# Mutating a minibinder against a Bacteroidota DUF1573 domain-containing protein

The target is a DUF1573 domain-containing protein from Bacteroidota.

Target sequence: MKNISITIFTLISFFFISCQQSASKKVNNNKAEITSTSNTQTNANAPVMTFDRVSHDFGTIKEGETVETEFTFTNTGKSDLIIVDARGSCGCTVPKYPKNTPIAPGKSEVIKVRFDSSGKPNLQQKTVTISANTSSGREMLRIKAMVTPDADQQRQREEQARARQNSNN

Starting binder: SFERRADRVIRLARRLARRLRGEPDPRRVVREGRRLRRELRDDPGAPSNPEDREIELRILRALLVQDFDRRGFDPALVDEVFAD

Backbone model:
């Protein structure tokens, strides 16, 4: 705030501004550098995660199966992409991904998503939320499966439901 | 390990962004970014391996670019953090 005020008021006194001006964006230039040529990626917009697909349908699986798919993405932005976190909407949905690793513009990588259907019968729809340095800060993937109930597990669930109803009177 | 170091760099960059939330002067944010870069360089836990040092700088730069974008600052000013 003070620096902005000084900059505005010292238009006539360019000595302060000219020192900073000569060092500013032109330092990226042919000075040394980390010059305009070598470091032009620092002028880039935020990285962009561009996925080949953002949803996956495992189809019909049997309760108790663990299934896995991969989502391929490319950094189509102009600066390095950093994925800092990725989480499933439940403990049953576990992503594996390149955490805290710079992914250069144009480079492709994979997010593996594992789904454990134990205790998860019928239609299951889950999300993976990815936290990254993209403009939105968050990207989302979706999976679904139709989980054929295991007969023994279904019987146990029904018995548990009856037991809870009885204990409540 | 380097995984713990990368986490630390990210936490420190995010703490800087929070501390300077609402700061209207890009030069203040550049100065604070330079201070953080130097502290990371001079820290006894800094990687001795040149490749890991470079990865650390790439992580810092990427987070500062994100922060400048969110503030509406010119992202090219992030170069100033690394210029000296």
């Amino acid at each position: 705030m003070k620096n902005i005020s000084i900059t505005i008021f010292t238009l006539i006194s360019f000595f302060f501004i000219s020192c900073q001006q000569s060092a500013s964006k032109k330092v990226n230039n042919n000075k040394a550098e980390i010059t305009s040529t070598s470091n032009t990626q620092t002028n880039a917009n935020a990285p962009v995660m561009t996925f080949d697909r953002v949803s996956h349908d495992f189809g019909t699986i049997k309760e108790g199966e663990t299934v896995e798919t991969e989502f391929t993405f490319t950094n189509t932005g102009k600066s390095d992409l950093i994925i800092v976190d990725a989480r499933g909407s439940c403990g049953c949905t576990v992503p594996k991904y390149p955490k805290n690793t710079p992914i250069a513009p144009g480079k492709s990588e994979v997010i593996k998503v594992r789904f454990d259907s134990s205790g998860k019968p019928n239609l299951q729809q889950k999300t993976v939320t990815i936290s990254a340095n993209t403009s939105s800060g968050r990207e989302m993937l979706r999976i679904k499966a139709m989980v054929t109930p295991d007969a023994d597990q279904q019987r146990q669930r029904e018995e548990q439901a009856r037991a809870r109803q009885n204990s409540n009177n | 390990s380097f995984e713990r170091r990368a986490d630390r760099v990210i936490r420190l960059a995010r703490r800087l962004a929070r501390r300077l939330r609402g700061e209207p002067d890009p030069r203040r944010v550049v100065r604070e970014g330079r201070r953080l870069r130097r502290e990371l360089r001079d820290d006894p836990g800094a990687p001795s391996n040149p490749e890991d040092r470079e990865i650390e700088l790439r992580i810092l730069r990427a987070l500062l670019v994100q922060d400048f974008d969110r503030r509406g600052f010119d992202p090219a000013l992030v170069d100033e953090v690394f210029a000296d």

All structures and binding changes described here are computed predictions, not experimental observations.

## Helix 1 and the target's Val84 and Asn100

The first candidate changes the binder's isoleucine 10 to threonine and is predicted to bind the target better. Ile10, in helix 1, packs against the target's Val84 and Asn100. Threonine keeps that packing and adds a hydrogen bond to Asn100, so its methyl and hydroxyl seem well matched to this half greasy, half polar site. The pose shifts, and the binder's Gln66 gains a hydrogen bond to the backbone of target Ala132. This candidate becomes the template.

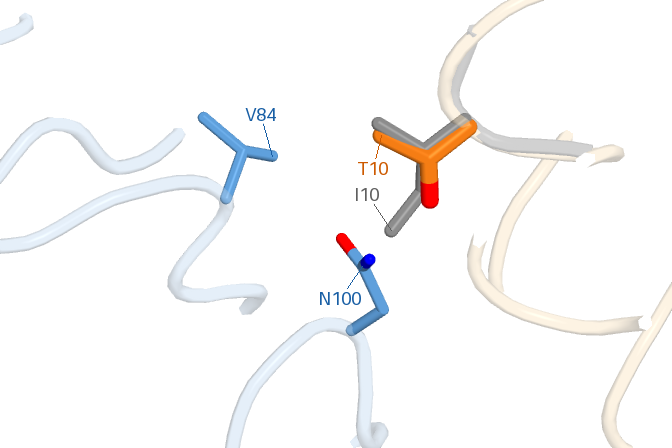
Isoleucine 10 to threonine, with the old side chain in gray, the new one in orange and the target's Val84 and Asn100 in blue. Dashes in these pictures mark polar contacts in a single prediction; a bond that most other predictions lack is treated as absent in the text.

With arginine 14 to glutamine, the binder's predicted hold on the target is about the same. Either side chain, a turn further along helix 1, only grazes the target's Val84, so the charge appears dispensable. The binder's Asp7 gains a salt bridge to target Lys99 in a shifted pose, but the template stays.

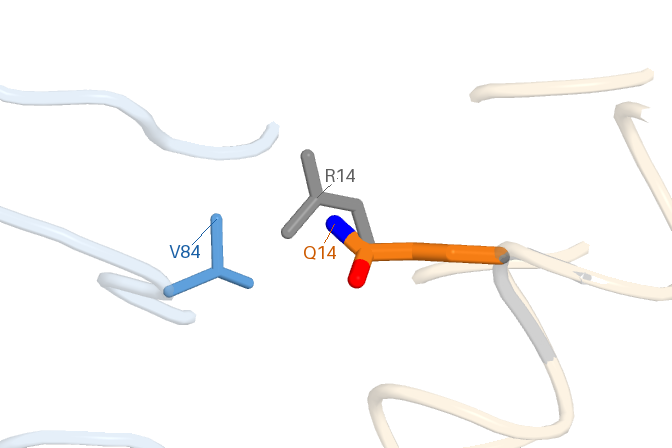
Arginine 14 to glutamine beside the target's Val84.

Next come alanine 6 to glutamine, arginine 27 to glutamate and arginine 71 to threonine, and predicted binding deteriorates. Ala6 only brushes the target's Asn100, whereas glutamine hydrogen-bonds to its backbone, and the binder's Gln66 gains a bond to the backbone of target Thr134. Positions 27 and 71, in helices 2 and 3, make no lasting contact before or after. The contacts do not explain the loss, and the mutations are dropped.

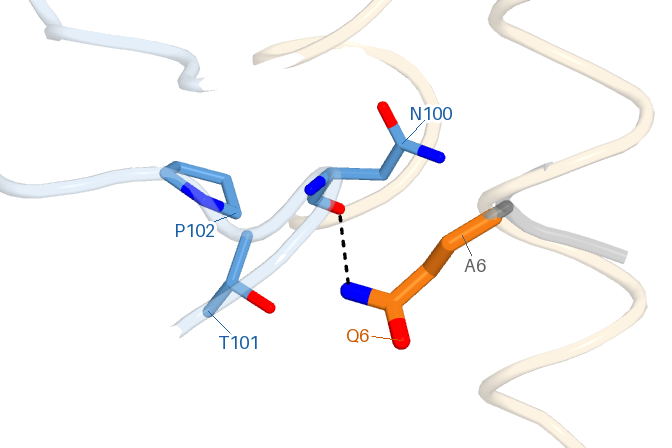
Alanine 6 to glutamine near the target's Asn100, Thr101 and Pro102.

## Helix 3 and the loop that follows it

Relative to the template, glycine 72 to arginine makes a much poorer binder in the prediction. Neither residue at this loop position touches the target consistently, though the pose moves. Glycine's backbone freedom may matter in this particular setting, but the contacts offer no explanation.

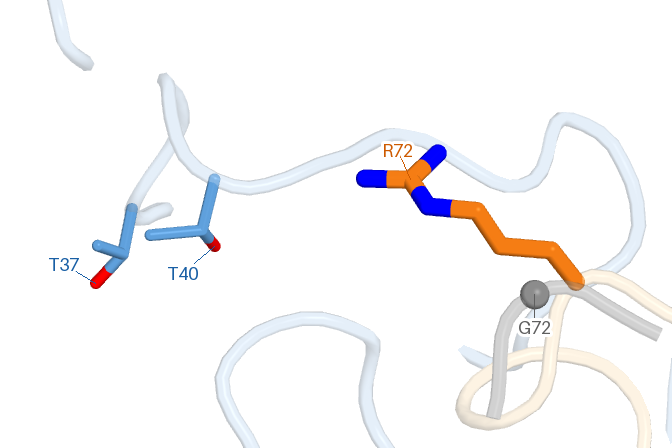
Glycine 72 to arginine near the target's Thr37 and Thr40.

The candidate with arginine 14 to glutamine, alanine 62 to isoleucine, glutamine 66 to leucine and glutamate 80 to phenylalanine is predicted to bind far less tightly, and no reliable pose emerges. In the template, helix 3 rests Ala62 on the target's Ile82 and Gln66 on its Asn133. Isoleucine could crowd the first site, and leucine cannot make glutamine's bond to the target's Ala132 backbone. Neither can be singled out, especially as position 80, in helix 4, also changes.

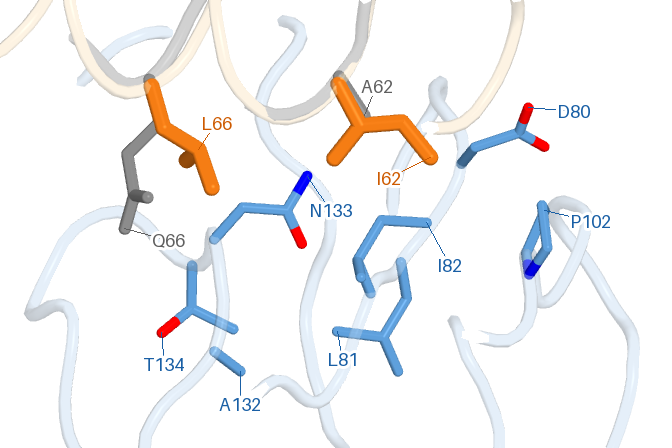
Glutamine 66 to leucine and alanine 62 to isoleucine, overlaid on the template's pose near the target's Ile82, Ala132 and Asn133.

Combining alanine 6 to phenylalanine, arginine 27 to tryptophan, isoleucine 55 to tryptophan and glycine 72 to histidine gives much worse predicted binding. Phe6 spreads over the target's Ile82, Val84 and Asn100, and Trp55, in helix 3, packs on target Pro102 as isoleucine does. Positions 27 and 72 stay out of steady contact. The binder docks differently, so the added bulk may displace it from a better arrangement.

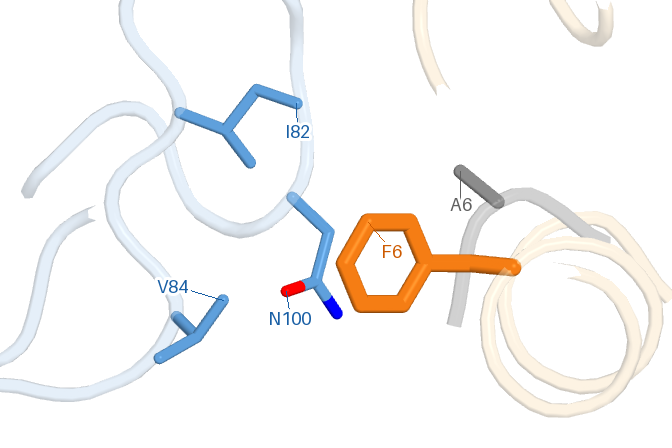
Alanine 6 to phenylalanine with the target's Ile82, Val84 and Asn100.

With arginine 58 to valine, the predicted hold loosens sharply, and the binder has no dependable placement. Arg58, in helix 3, forms a salt bridge with the target's Asp80 and packs against its Pro102. Valine has neither the charge nor the reach, which suggests that arginine is an anchor here.

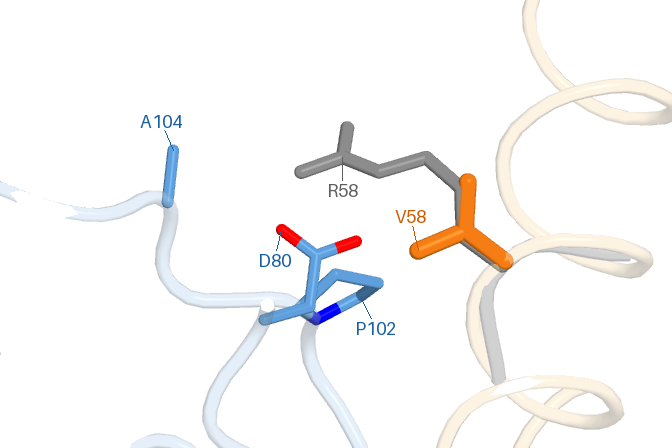
Arginine 58 to valine, overlaid on the template's pose near the target's Asp80, Pro102 and Ala104.

For aspartate 7 to glutamine, leucine 63 to phenylalanine, glutamine 66 to aspartate and valine 81 to leucine, predicted binding deteriorates badly, leaving the pose uncertain. In the template, Asp7 hydrogen-bonds to the target's Asn100, Leu63 skims its Ile82 and Val84, and Val81 makes no steady contact. Altering Asp7 or shortening Gln66 could disturb polar contacts, but the effects cannot be separated.

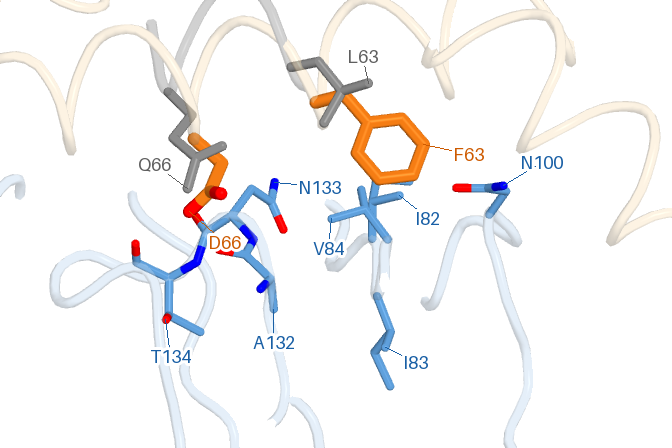
Glutamine 66 to aspartate and leucine 63 to phenylalanine, overlaid on the template's pose near the target's Ile82, Val84 and Asn133.

Isoleucine 59 to leucine makes a far poorer binder by prediction, with no convincing pose. Ile59, in helix 3, packs on the target's Pro102. Leucine has the same size and hydrophobicity but branches further from the backbone, so the fit against the proline ring probably depends on shape.

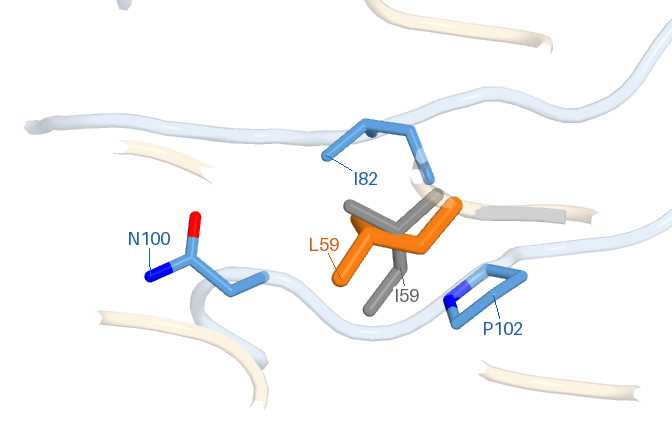
Isoleucine 59 to leucine, overlaid on the template's pose near the target's Ile82, Asn100 and Pro102.

The candidate carrying arginine 14 to glutamine, isoleucine 55 to lysine, aspartate 69 to asparagine and glycine 72 to arginine is predicted to bind more tightly than the template. Gln14 still grazes the target's Val84, and Lys55 keeps the packing on its Pro102, presumably through its aliphatic stem. Position 69, in helix 3, trades packing on target Asn43 for a light touch on Thr42, while Arg72 just reaches the target's Thr35 and Asn39. As the pose shifts, the binder's Ala6 settles onto target Asn100.

No single mutation earns the credit, and since Arg72 fares badly alone, its effect seems to depend on context. All four enter the template.

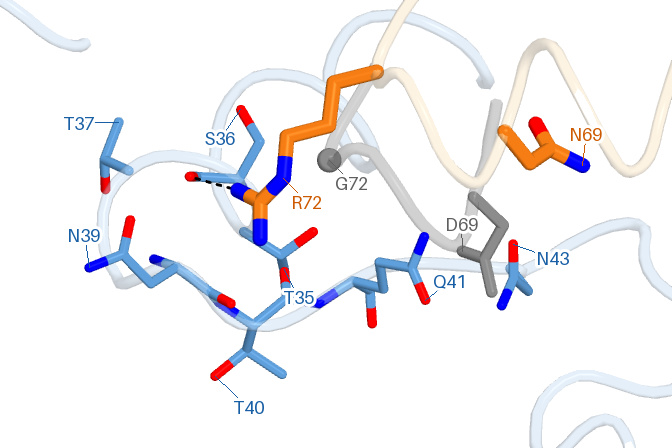
Glycine 72 to arginine and aspartate 69 to asparagine near the target's Thr35, Asn39 and Asn43.

## Along the face of helices 1 and 3

The variant with aspartate 7 to glutamate, glutamine 14 to aspartate, isoleucine 59 to serine and asparagine 69 to phenylalanine is predicted to bind much worse, and cannot be placed reliably. Serine gives up Ile59's hydrophobic surface against the target's Pro102, a plausible cause given the leucine result. However, the longer Glu7 could also upset the bond to target Asn100.

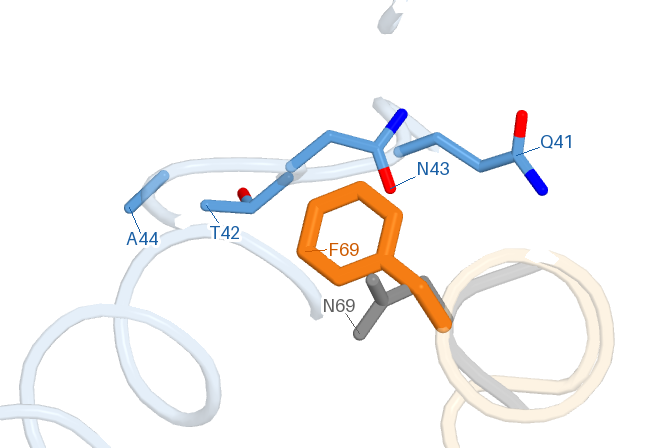
Asparagine 69 to phenylalanine, overlaid on the template's pose near the target's Thr42 and Asn43.

With alanine 62 to tyrosine, arginine 72 to leucine and aspartate 74 to serine, the predicted hold loosens greatly and no clear pose remains. Tyrosine may be too large for the spot where Ala62 meets the target's Ile82. The loop changes could contribute too, although in the template Arg72 touches the target only lightly and Asp74 has no steady contact.

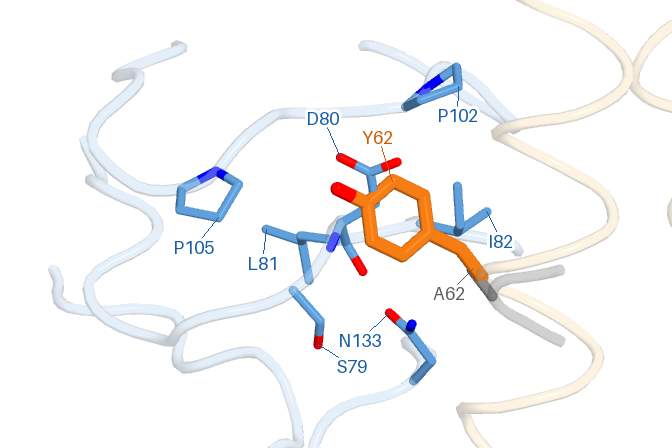
Alanine 62 to tyrosine, overlaid on the template's pose near the target's Asp80, Ile82 and Pro102.

For glutamine 14 to methionine, predicted binding persists about unchanged. Methionine turns a glancing contact with the target's Val84 into real packing, in a shifted pose, yet brings no clear gain. The position appears peripheral, and the template keeps glutamine.

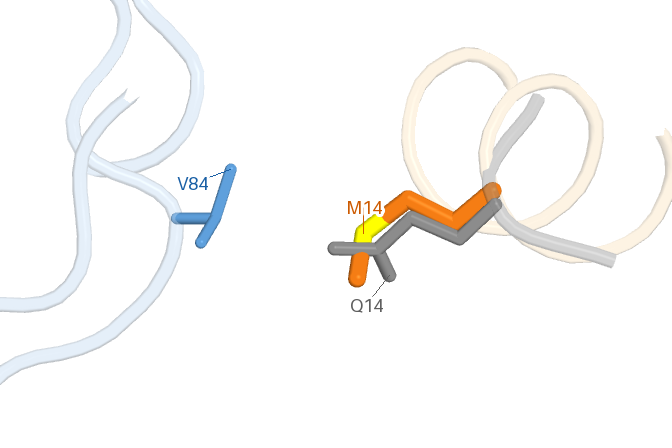
Glutamine 14 to methionine beside the target's Val84.

Together, threonine 10 to proline, glutamine 14 to valine, arginine 72 to glutamate and leucine 77 to methionine make a much poorer binder in the prediction. Pro10 still packs on the target's Val84 and Asn100, but loses threonine's hydrogen bond and may distort helix 1. Val14 falls out of contact, and the binder's Ala6 loses its packing on Asn100. Glu72 now packs on target Asn39 and the binder's Ile59 on target Ile82, apparently too little to compensate. Position 77, in helix 4, stays out of the interface.

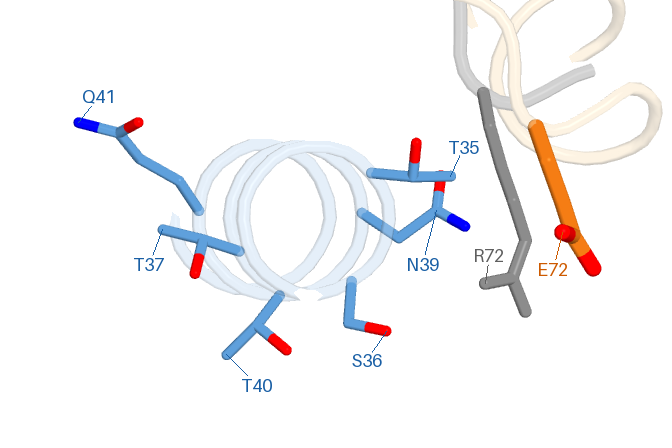
Arginine 72 to glutamate near the target's Thr35 and Asn39.

The candidate with alanine 6 to valine, isoleucine 59 to phenylalanine and aspartate 74 to glutamate is predicted to bind far less tightly, without a trustworthy pose. Valine adds bulk where Ala6 meets the target's Asn100, and phenylalanine does so where Ile59 meets its Pro102. Either could spoil a close fit, while Asp74 has no steady contact to lose.

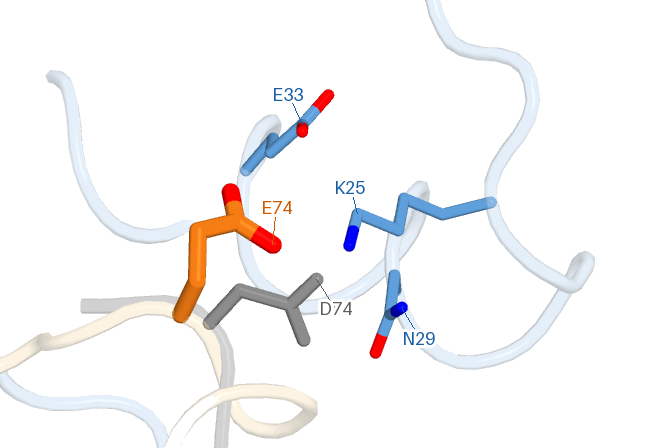
Aspartate 74 to glutamate, overlaid on the template's pose near the target's Lys25, Asn29 and Glu33.

## The far end of helix 3 and its loop

The variant with leucine 63 to phenylalanine, leucine 64 to alanine and glutamine 66 to glutamate is predicted to bind better. Leu63 only skims the target's Val84, whereas phenylalanine packs on both Ile82 and Val84, a hydrophobic patch that suits a broad ring. Glu66 keeps the packing on target Asn133 but loses the bond to the Ala132 backbone, and position 64 has no steady contact either way. In the shifted pose, the binder's Asn69 hydrogen-bonds to target Asn45, and Lys55 leaves target Pro102.

Phe63 is a tempting explanation, but it is never tested alone and also appears in an earlier, much weaker-predicted combination. All three mutations join the template.

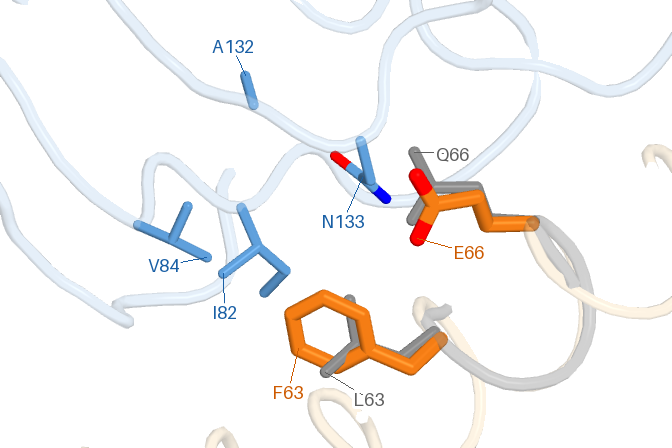
Glutamine 66 to glutamate and leucine 63 to phenylalanine with the target's Ile82, Val84, Ala132 and Asn133.

With arginine 72 to glycine, the predicted hold is essentially unchanged. In this template Arg72 hydrogen-bonds to the backbone of the target's Asn39, and glycine gives up that contact. The bond seems to be worth little, and the template stays as it is.

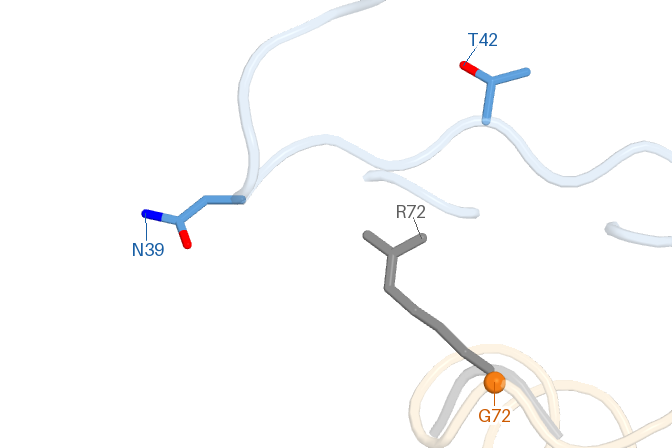
Arginine 72 to glycine near the target's Asn39 and Thr42.

## What this target wants from a binder

The best design carries Thr10, Gln14, Lys55, Phe63, Ala64, Glu66, Asn69 and Arg72. It is predicted to bind far better than the starting binder, with a confidently modelled interface.

Final binder: SFERRADRVTRLAQRLARRLRGEPDPRRVVREGRRLRRELRDDPGAPSNPEDREKELRILRAFAVEDFNRRRFDPALVDEVFAD

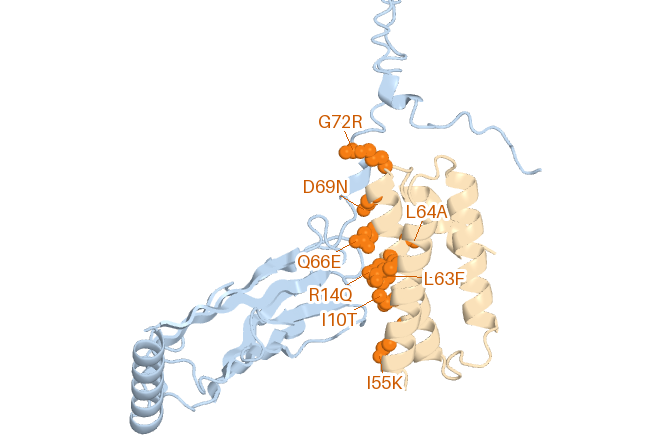
The final complex, with the target in pale blue, the binder in pale orange and the side chains that differ from the start as orange spheres.

On helix 1, the predictions favor a compact, partly polar cluster around the target's Asn100: Ala6 for packing, Asp7 for a hydrogen bond, and Thr10, which hydrogen-bonds there while also packing on target Val84.

On helix 3, they favor Arg58's long, positive side chain against the target's Asp80 and Ile59's particular shape against its Pro102. With support only from combined mutations, they also favor a small Ala62 and an aromatic Phe63 over the target's Ile82, and polar Glu66 and Asn69 facing its Asn133 and Asn45.

Position 14 tolerates arginine, glutamine or methionine, while the preference at 72 depends on the rest of the design. The predictions argue most directly against valine at 58 and leucine at 59, and more tentatively against bulk at 6 or 62 and proline at 10. An added contact does not by itself mean better predicted binding.